The target is amicyanin from Nocardiaceae, possibly just one domain of it.

Target sequence: MKALGLLAALSITLAATACSTSTTPAAPAEPAAENQVTVADRMFTPQSLTITAGETVTWVFADRAMAHNVVADDKSFRSELMQSGQFTHTFDTAGTYTYHCTPHPDMTATIIVEP

Starting nanobody, numbered sequentially along the chain: QVQLVESGGGLVQAGGSLRLSCAASGNISSRALMGWYRQTPGSQRELVATILIFGGEFAGNTNYVDSVKGRFTISGDNAKNTVYLQMSSLKPEDTAVYYCNLLNIRSGRGPNPRYWGQGTQVTVSS

Predicted structure:
Amino acid sequence: MKALGLLAALSITLAATACSTSTTPAAPAEPAAENQVTVADRMFTPQSLTITAGETVTWVFADRAMAHNVVADDKSFRSELMQSGQFTHTFDTAGTYTYHCTPHPDMTATIIVEP
Amino acid sequence: QVQLVESGGGLVQAGGSLRLSCAASGNISSRALMGWYRQTPGSQRELVATILIFGGEFAGNTNYVDSVKGRFTISGDNAKNTVYLQMSSLKPEDTAVYYCNLLNIRSGRGPNPRYWGQGTQVTVSS
């Protein structure tokens, strides 16, 4: 009657000893569907871009000499003037959005937002 | 293909300084944007600073998020294809993983390819 066997549970705590920059090479897949417009050389490229409602467009400013902005014709979005940098806007509502550059009014483009 | 190798992260006291480096290799376009983003847990990556590459060389065209203006400086070394982020007057809210980024600006159709480094931790203690 009564023998208490002490079961010592050996918890093996594997301490991660790697403090170095060892990286899992999960290189991010190149974003084939990133919604970009390049702003340079008095052009928006592409001049027409189609996206789905809820998506974000990134305008990439890459002009060494001239500042540009992105100004919606319906005034729903507006960037600062930039020579280089980025501006983003998320389009939640389907529709056609025309826009221009303030100092270059012939510099125009369109975002088409599908439901 | 472009590869980005970051270095220079670590632990620093508030008010201190760090310099991040990012060496780029591979097919870098004659026009590109290079720079730094940062991310805290539960948030999207935030743009920190950019520098323009034009004619295959770092141009003087830079841009900064307002929260780092006057404290951070982005610069480039053409001989090493390396961008630096000199961080000064560091605050606890600067604590994040910092990612180097390069965006090749294409002259033709299609999206501009974007490349990321693996990230380097910056921790600012009070």

All structures and binding outcomes here are a model's predictions, not measurements.

## Step 1: position 52

What does tyrosine in place of the binder's Leu52 do? Computed binding drops sharply. In CDR2, leucine rests against the target's Ala62 and Arg64, while the variant finds no reliable pose. The ring may be too bulky here, and leucine stays.

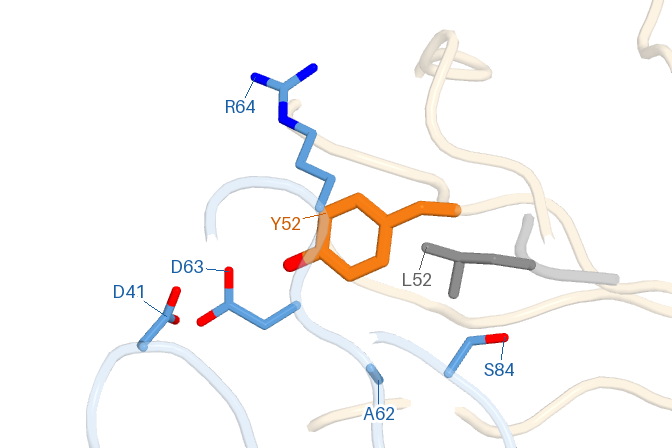
Tyrosine in place of Leu52 near Ala62 and Arg64, with the old side chain gray, the new one orange and target residues blue. Only one of the repeated predictions is pictured each time, with dashes for its possible hydrogen bonds; the text counts only contacts that most of the models share.

## Step 2: position 50

How does isoleucine in place of Thr50 fare? Computed binding goes up, making this the current lead. In CDR2, threonine grazes the target's Gly85, and isoleucine grazes Ser84 too. The pose shifts: the binder's Leu33 meets target Ala62, and its Asn63 hydrogen-bonds to the Ser84 backbone. The benefit may come from this repositioning.

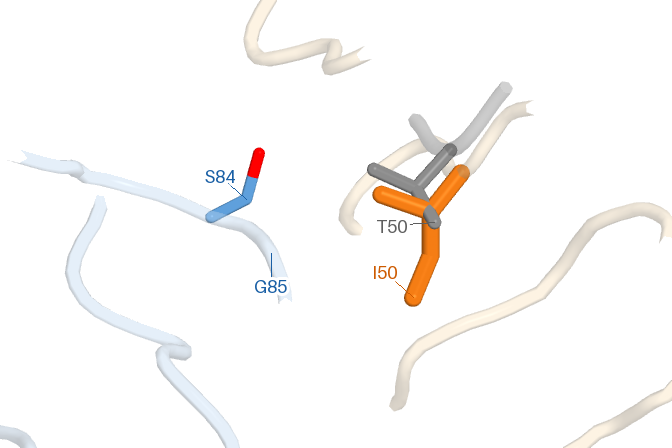
Isoleucine in place of Thr50, with target Ser84 and Gly85.

## Step 3: position 114

What about leucine in place of Arg114? It is predicted to strengthen binding and joins the current lead. This CDR3 position trades a salt bridge with target Glu34 for packing on Ala33 and a backbone-to-backbone hydrogen bond with Pro31. The pose shifts again, and the backbone of binder Gln1 bonds to target Glu30. A nonpolar side chain may settle more easily against this loop of alanines and prolines.

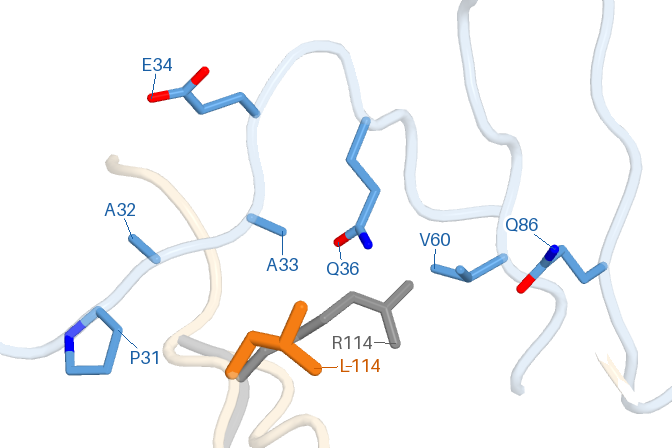
Leucine in place of Arg114, with target Pro31, Ala33 and Glu34.

## Step 4: position 111

And valine in place of Pro111? This is predicted to be very damaging, so proline stays. Valine adds target Ala33 to proline's contact with Ala32, but the binder's Leu114 and Gln1 lose their backbone hydrogen bonds. Proline's rigidity probably helps shape CDR3.

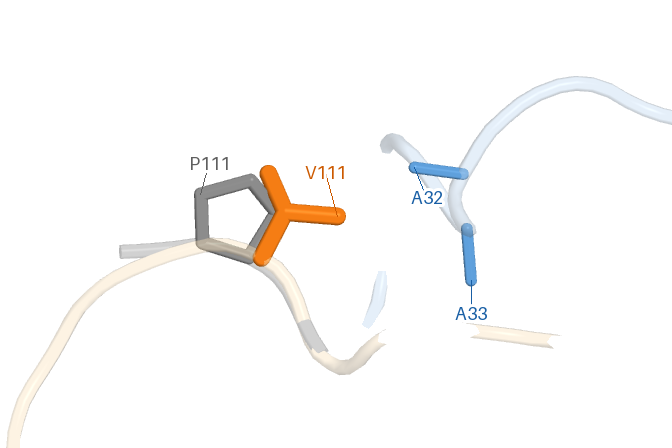
Valine in place of Pro111, with target Ala32 and Ala33.

## Step 5: position 115

What happens with phenylalanine in place of Tyr115? It is predicted to be tolerated, with no clear gain, and is not kept. This CDR3 residue loses its hydrogen bond to target Glu30, as does binder Gln1, but the ring lies against target Pro31. That packing may compensate.

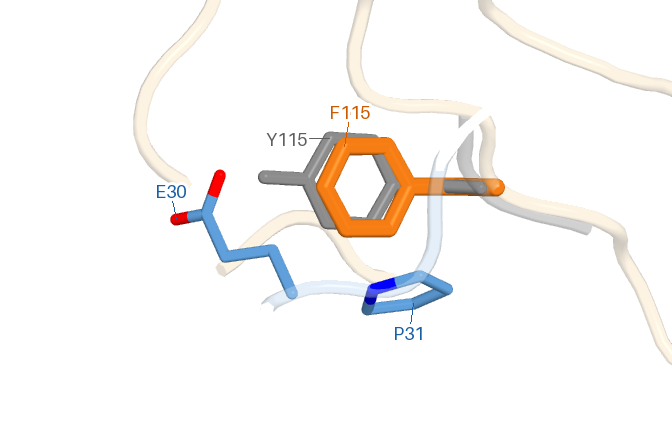
Phenylalanine in place of Tyr115, with target Glu30 and Pro31.

## Step 6: position 113

Does arginine in place of Pro113 change anything? Computed binding holds level, and the current lead stands. In CDR3, proline only brushes target Glu30, Pro31 and Ala32. Arginine packs against Glu30 and Ala32 and forms a salt bridge with Glu30, perhaps offset by lost packing at binder Leu33 and Leu114.

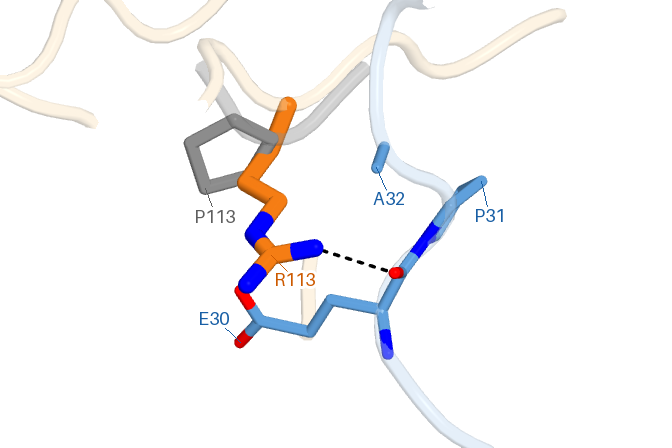
Arginine in place of Pro113, with target Glu30, Pro31 and Ala32.

## Step 7: positions 114 and 115

What comes of glycine in place of Leu114 with arginine in place of Tyr115? Computed binding falls steeply, and neither is kept. The original pair holds target Glu30, Pro31 and Ala33, whereas the variant has no dependable pose. Added flexibility or the missing ring could be responsible, but the effects cannot be separated.

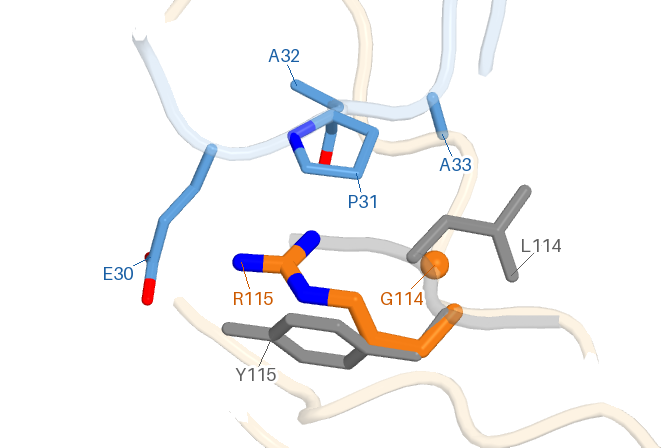
Glycine in place of Leu114 and arginine in place of Tyr115, laid onto the earlier pose beside target Glu30 through Ala33.

## Step 8: positions 110 and 113

What comes of threonine in place of Gly110 with tyrosine in place of Pro113? The pair is predicted to be advantageous, and both enter the current lead. Glycine has no stable contact, while threonine extends CDR3 packing to target Thr45 and Pro46. Tyrosine lies across target Glu30, Pro31 and Ala32, which proline only skims. Either replacement, or both, could explain the gain.

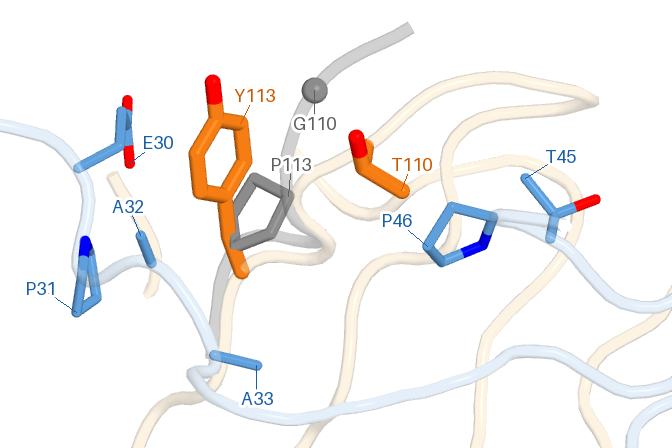
Threonine in place of Gly110 and tyrosine in place of Pro113, with target Glu30 through Ala33, Thr45 and Pro46.

## Step 9: positions 31 and 115

How about phenylalanine in place of both Arg31 and Tyr115? This is predicted to weaken binding greatly and is dropped. No reliable pose emerges. In CDR1, Arg31 forms a salt bridge with target Asp41, packs on Ala62 and hydrogen-bonds to its backbone. Since Phe115 alone is tolerated in an earlier lead, losing arginine is the likelier cause.

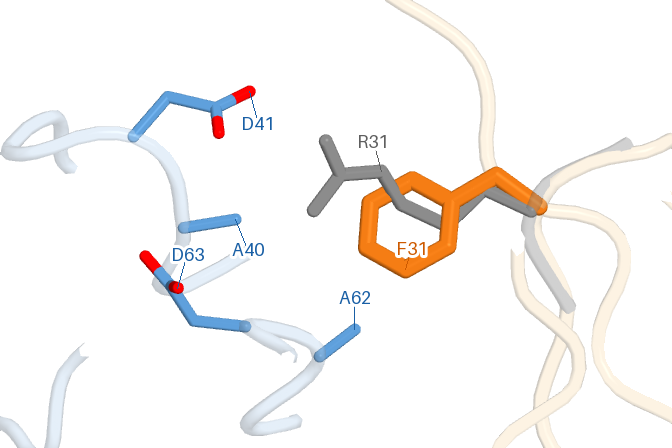
Phenylalanine in place of Arg31, laid onto the earlier pose near target Asp41 and Ala62.

## Step 10: position 113

What does glutamate in place of Tyr113 do? Computed binding goes down, so tyrosine stays. Its broad contact with the target loop shrinks to a brush with Pro31, and binder Thr110 and Pro111 lose their packing. Repulsion from target Glu30 may add to the cost of losing the ring.

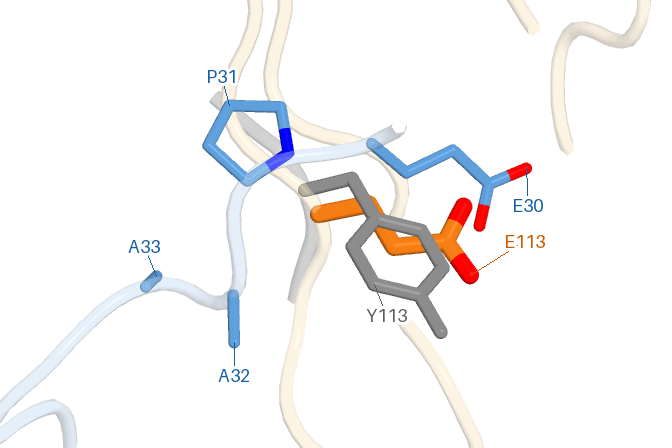
Glutamate in place of Tyr113, with target Glu30 through Ala33.

## Step 11: position 33

How does isoleucine in place of Leu33 fare? It is predicted to weaken binding and is set aside. Both isomers touch target Ala62 from CDR1, but binder Arg31 now loses its packing there, and the backbone of binder Asn61 loses a hydrogen bond to target Ser84. Branching nearer the backbone may disturb the local fit.

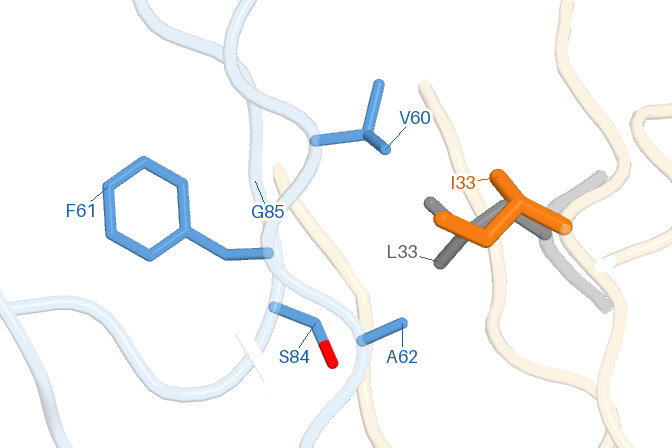
Isoleucine in place of Leu33, with target Val60, Ala62 and Ser84.

## Step 12: position 115

And leucine in place of Tyr115? Computed binding goes down a long way, leaving the current lead unchanged. Leucine touches target Glu30 but gives up tyrosine's hydrogen bond to it and the packing on Pro31. Binder Thr110 also leaves target Thr45 and Pro46. Given the earlier tolerance of phenylalanine, the ring seems to matter more than the hydroxyl.

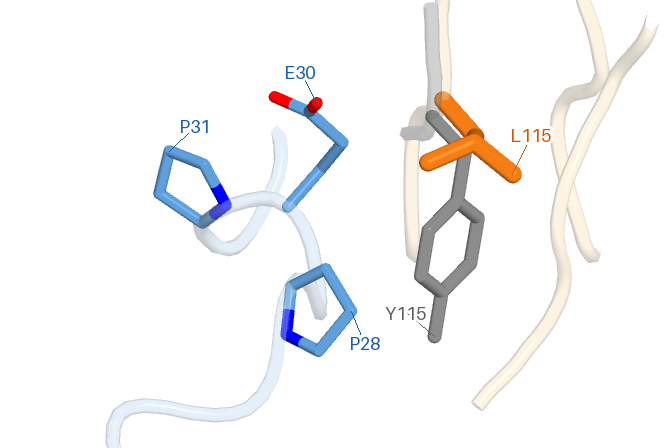
Leucine in place of Tyr115, with target Pro28, Glu30 and Pro31.

## Step 13: position 31

What happens with methionine in place of Arg31? The replacement is predicted to be severely damaging, with no trustworthy pose, and arginine stays. Methionine is also long and flexible, but cannot pair with target Asp41 or donate a hydrogen bond to the Ala62 backbone. Phenylalanine shares those limits, suggesting that arginine's charged tip is what counts.

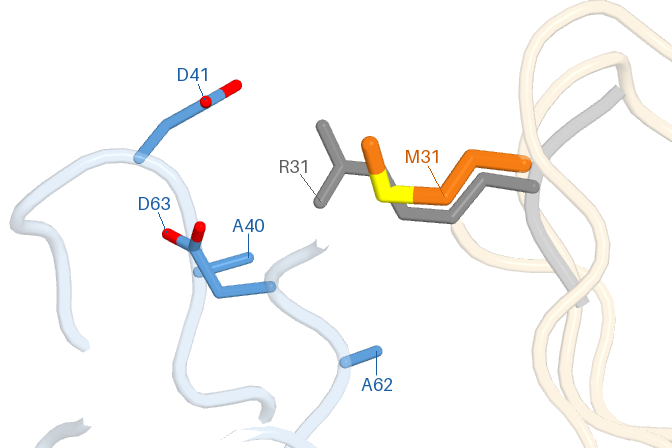
Methionine in place of Arg31, laid out with target Ala40, Asp41, Ala62 and Asp63.

## Step 14: position 109

Does leucine in place of Arg109 make a difference? Computed binding is essentially unchanged, and the replacement is not kept. Either side chain only skims target Thr45, so this CDR3 position probably contributes little.

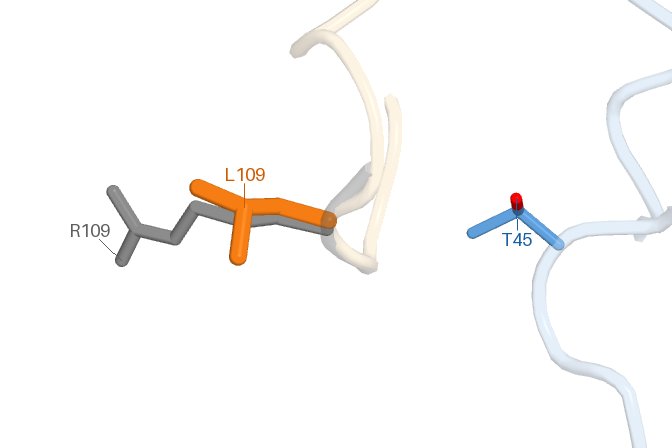
Leucine in place of Arg109, with target Thr45.

## Step 15: position 113

What about phenylalanine in place of Tyr113? It is predicted to be tolerated, without displacing the current lead. The ring still covers target Glu30 and Ala32, though no longer Pro31, so tyrosine's hydroxyl appears dispensable.

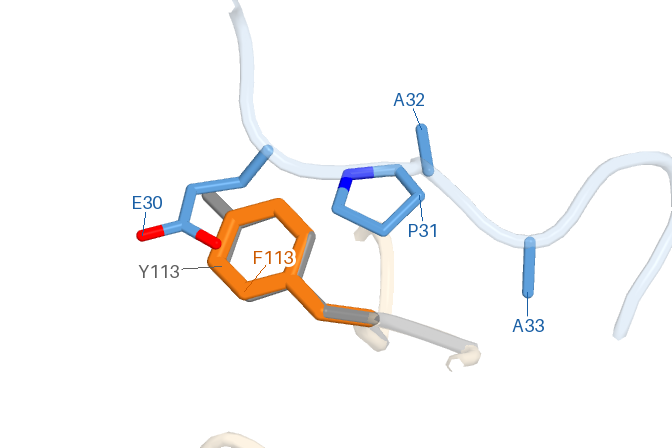
Phenylalanine in place of Tyr113, with target Glu30, Pro31 and Ala32.

## Step 16: positions 54 and 113

How does aspartate in place of Phe54 combine with histidine in place of Tyr113? Computed binding falls heavily, and both are discarded. Phe54, in CDR2, packs on target Arg64, and Tyr113 on the Glu30 loop. The pose shifts, and neither newcomer keeps a stable contact, despite aspartate's potential to pair with arginine. Either replacement could be at fault.

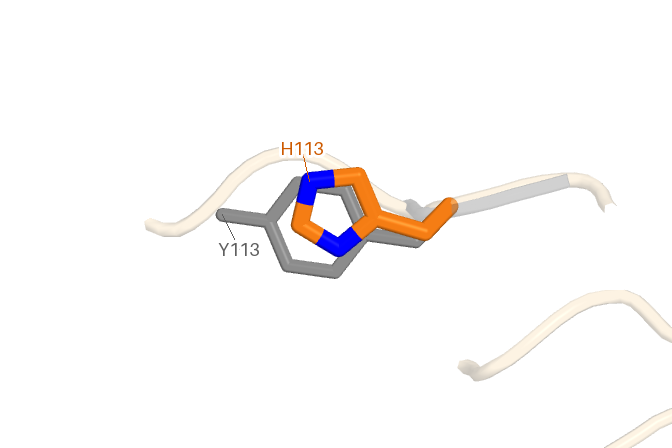
Histidine in place of Tyr113, with the old binder laid onto the new pose and no target residue close enough to draw.

## Step 17: position 113

What does glutamine in place of Tyr113 do? It is predicted to weaken binding, so tyrosine stays. Glutamine touches and hydrogen-bonds to target Glu30 but misses Pro31 and Ala32, and binder Thr110 again loses its packing. A hydrogen bond seems a poor substitute for a broad ring here.

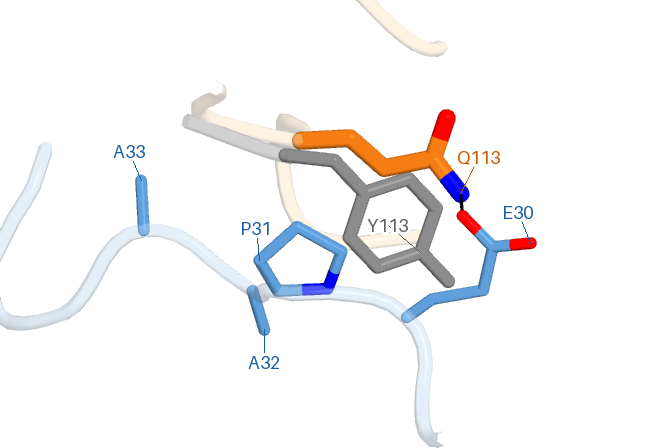
Glutamine in place of Tyr113, with target Glu30 through Ala33.

## What the target wants

The best design comes from step 8 and carries Ile50, Thr110, Tyr113 and Leu114. Its predicted binding is far better than the starting nanobody's, and its interface is modelled with confidence.

Final sequence: QVQLVESGGGLVQAGGSLRLSCAASGNISSRALMGWYRQTPGSQRELVAIILIFGGEFAGNTNYVDSVKGRFTISGDNAKNTVYLQMSSLKPEDTAVYYCNLLNIRSGRTPNYLYWGQGTQVTVSS

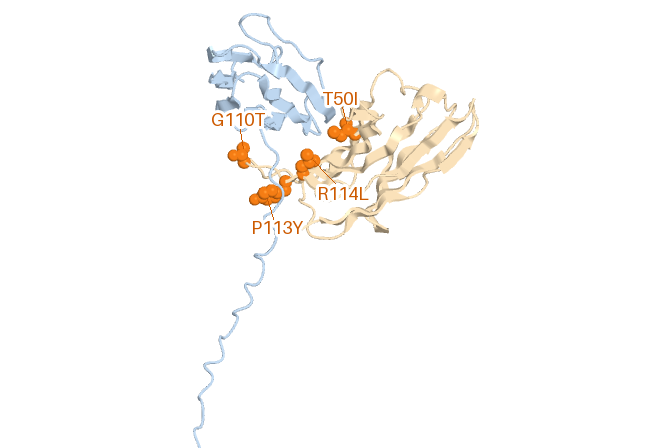
The final complex, with the target pale blue, the binder pale orange and side chains that differ from the start as orange spheres.

The predictions favor a binder that holds two regions. At the target's Asp41, Ala62 and Arg64, they favor arginine at binder position 31 for its salt bridge and hydrogen bond, with leucines at 33 and 52 for packing. Ile50 suits the neighboring target Gly85. Phe54 is worth retaining against target Arg64, though it is never changed alone.

Along the target loop from Glu30 to Ala33, they favor proline at binder position 111, leucine at 114 and aromatic rings at 113 and 115, where the hydroxyls seem optional. Binder Thr110 adds packing on target Thr45 and Pro46, although its own contribution is not isolated.

The predictions argue against a nonpolar residue at binder position 31, isoleucine at 33, tyrosine at 52, valine at 111, glutamate or glutamine at 113, and leucine at 115. Around the target's Glu30 loop, close packing and backbone pairing appear more useful than salt bridges.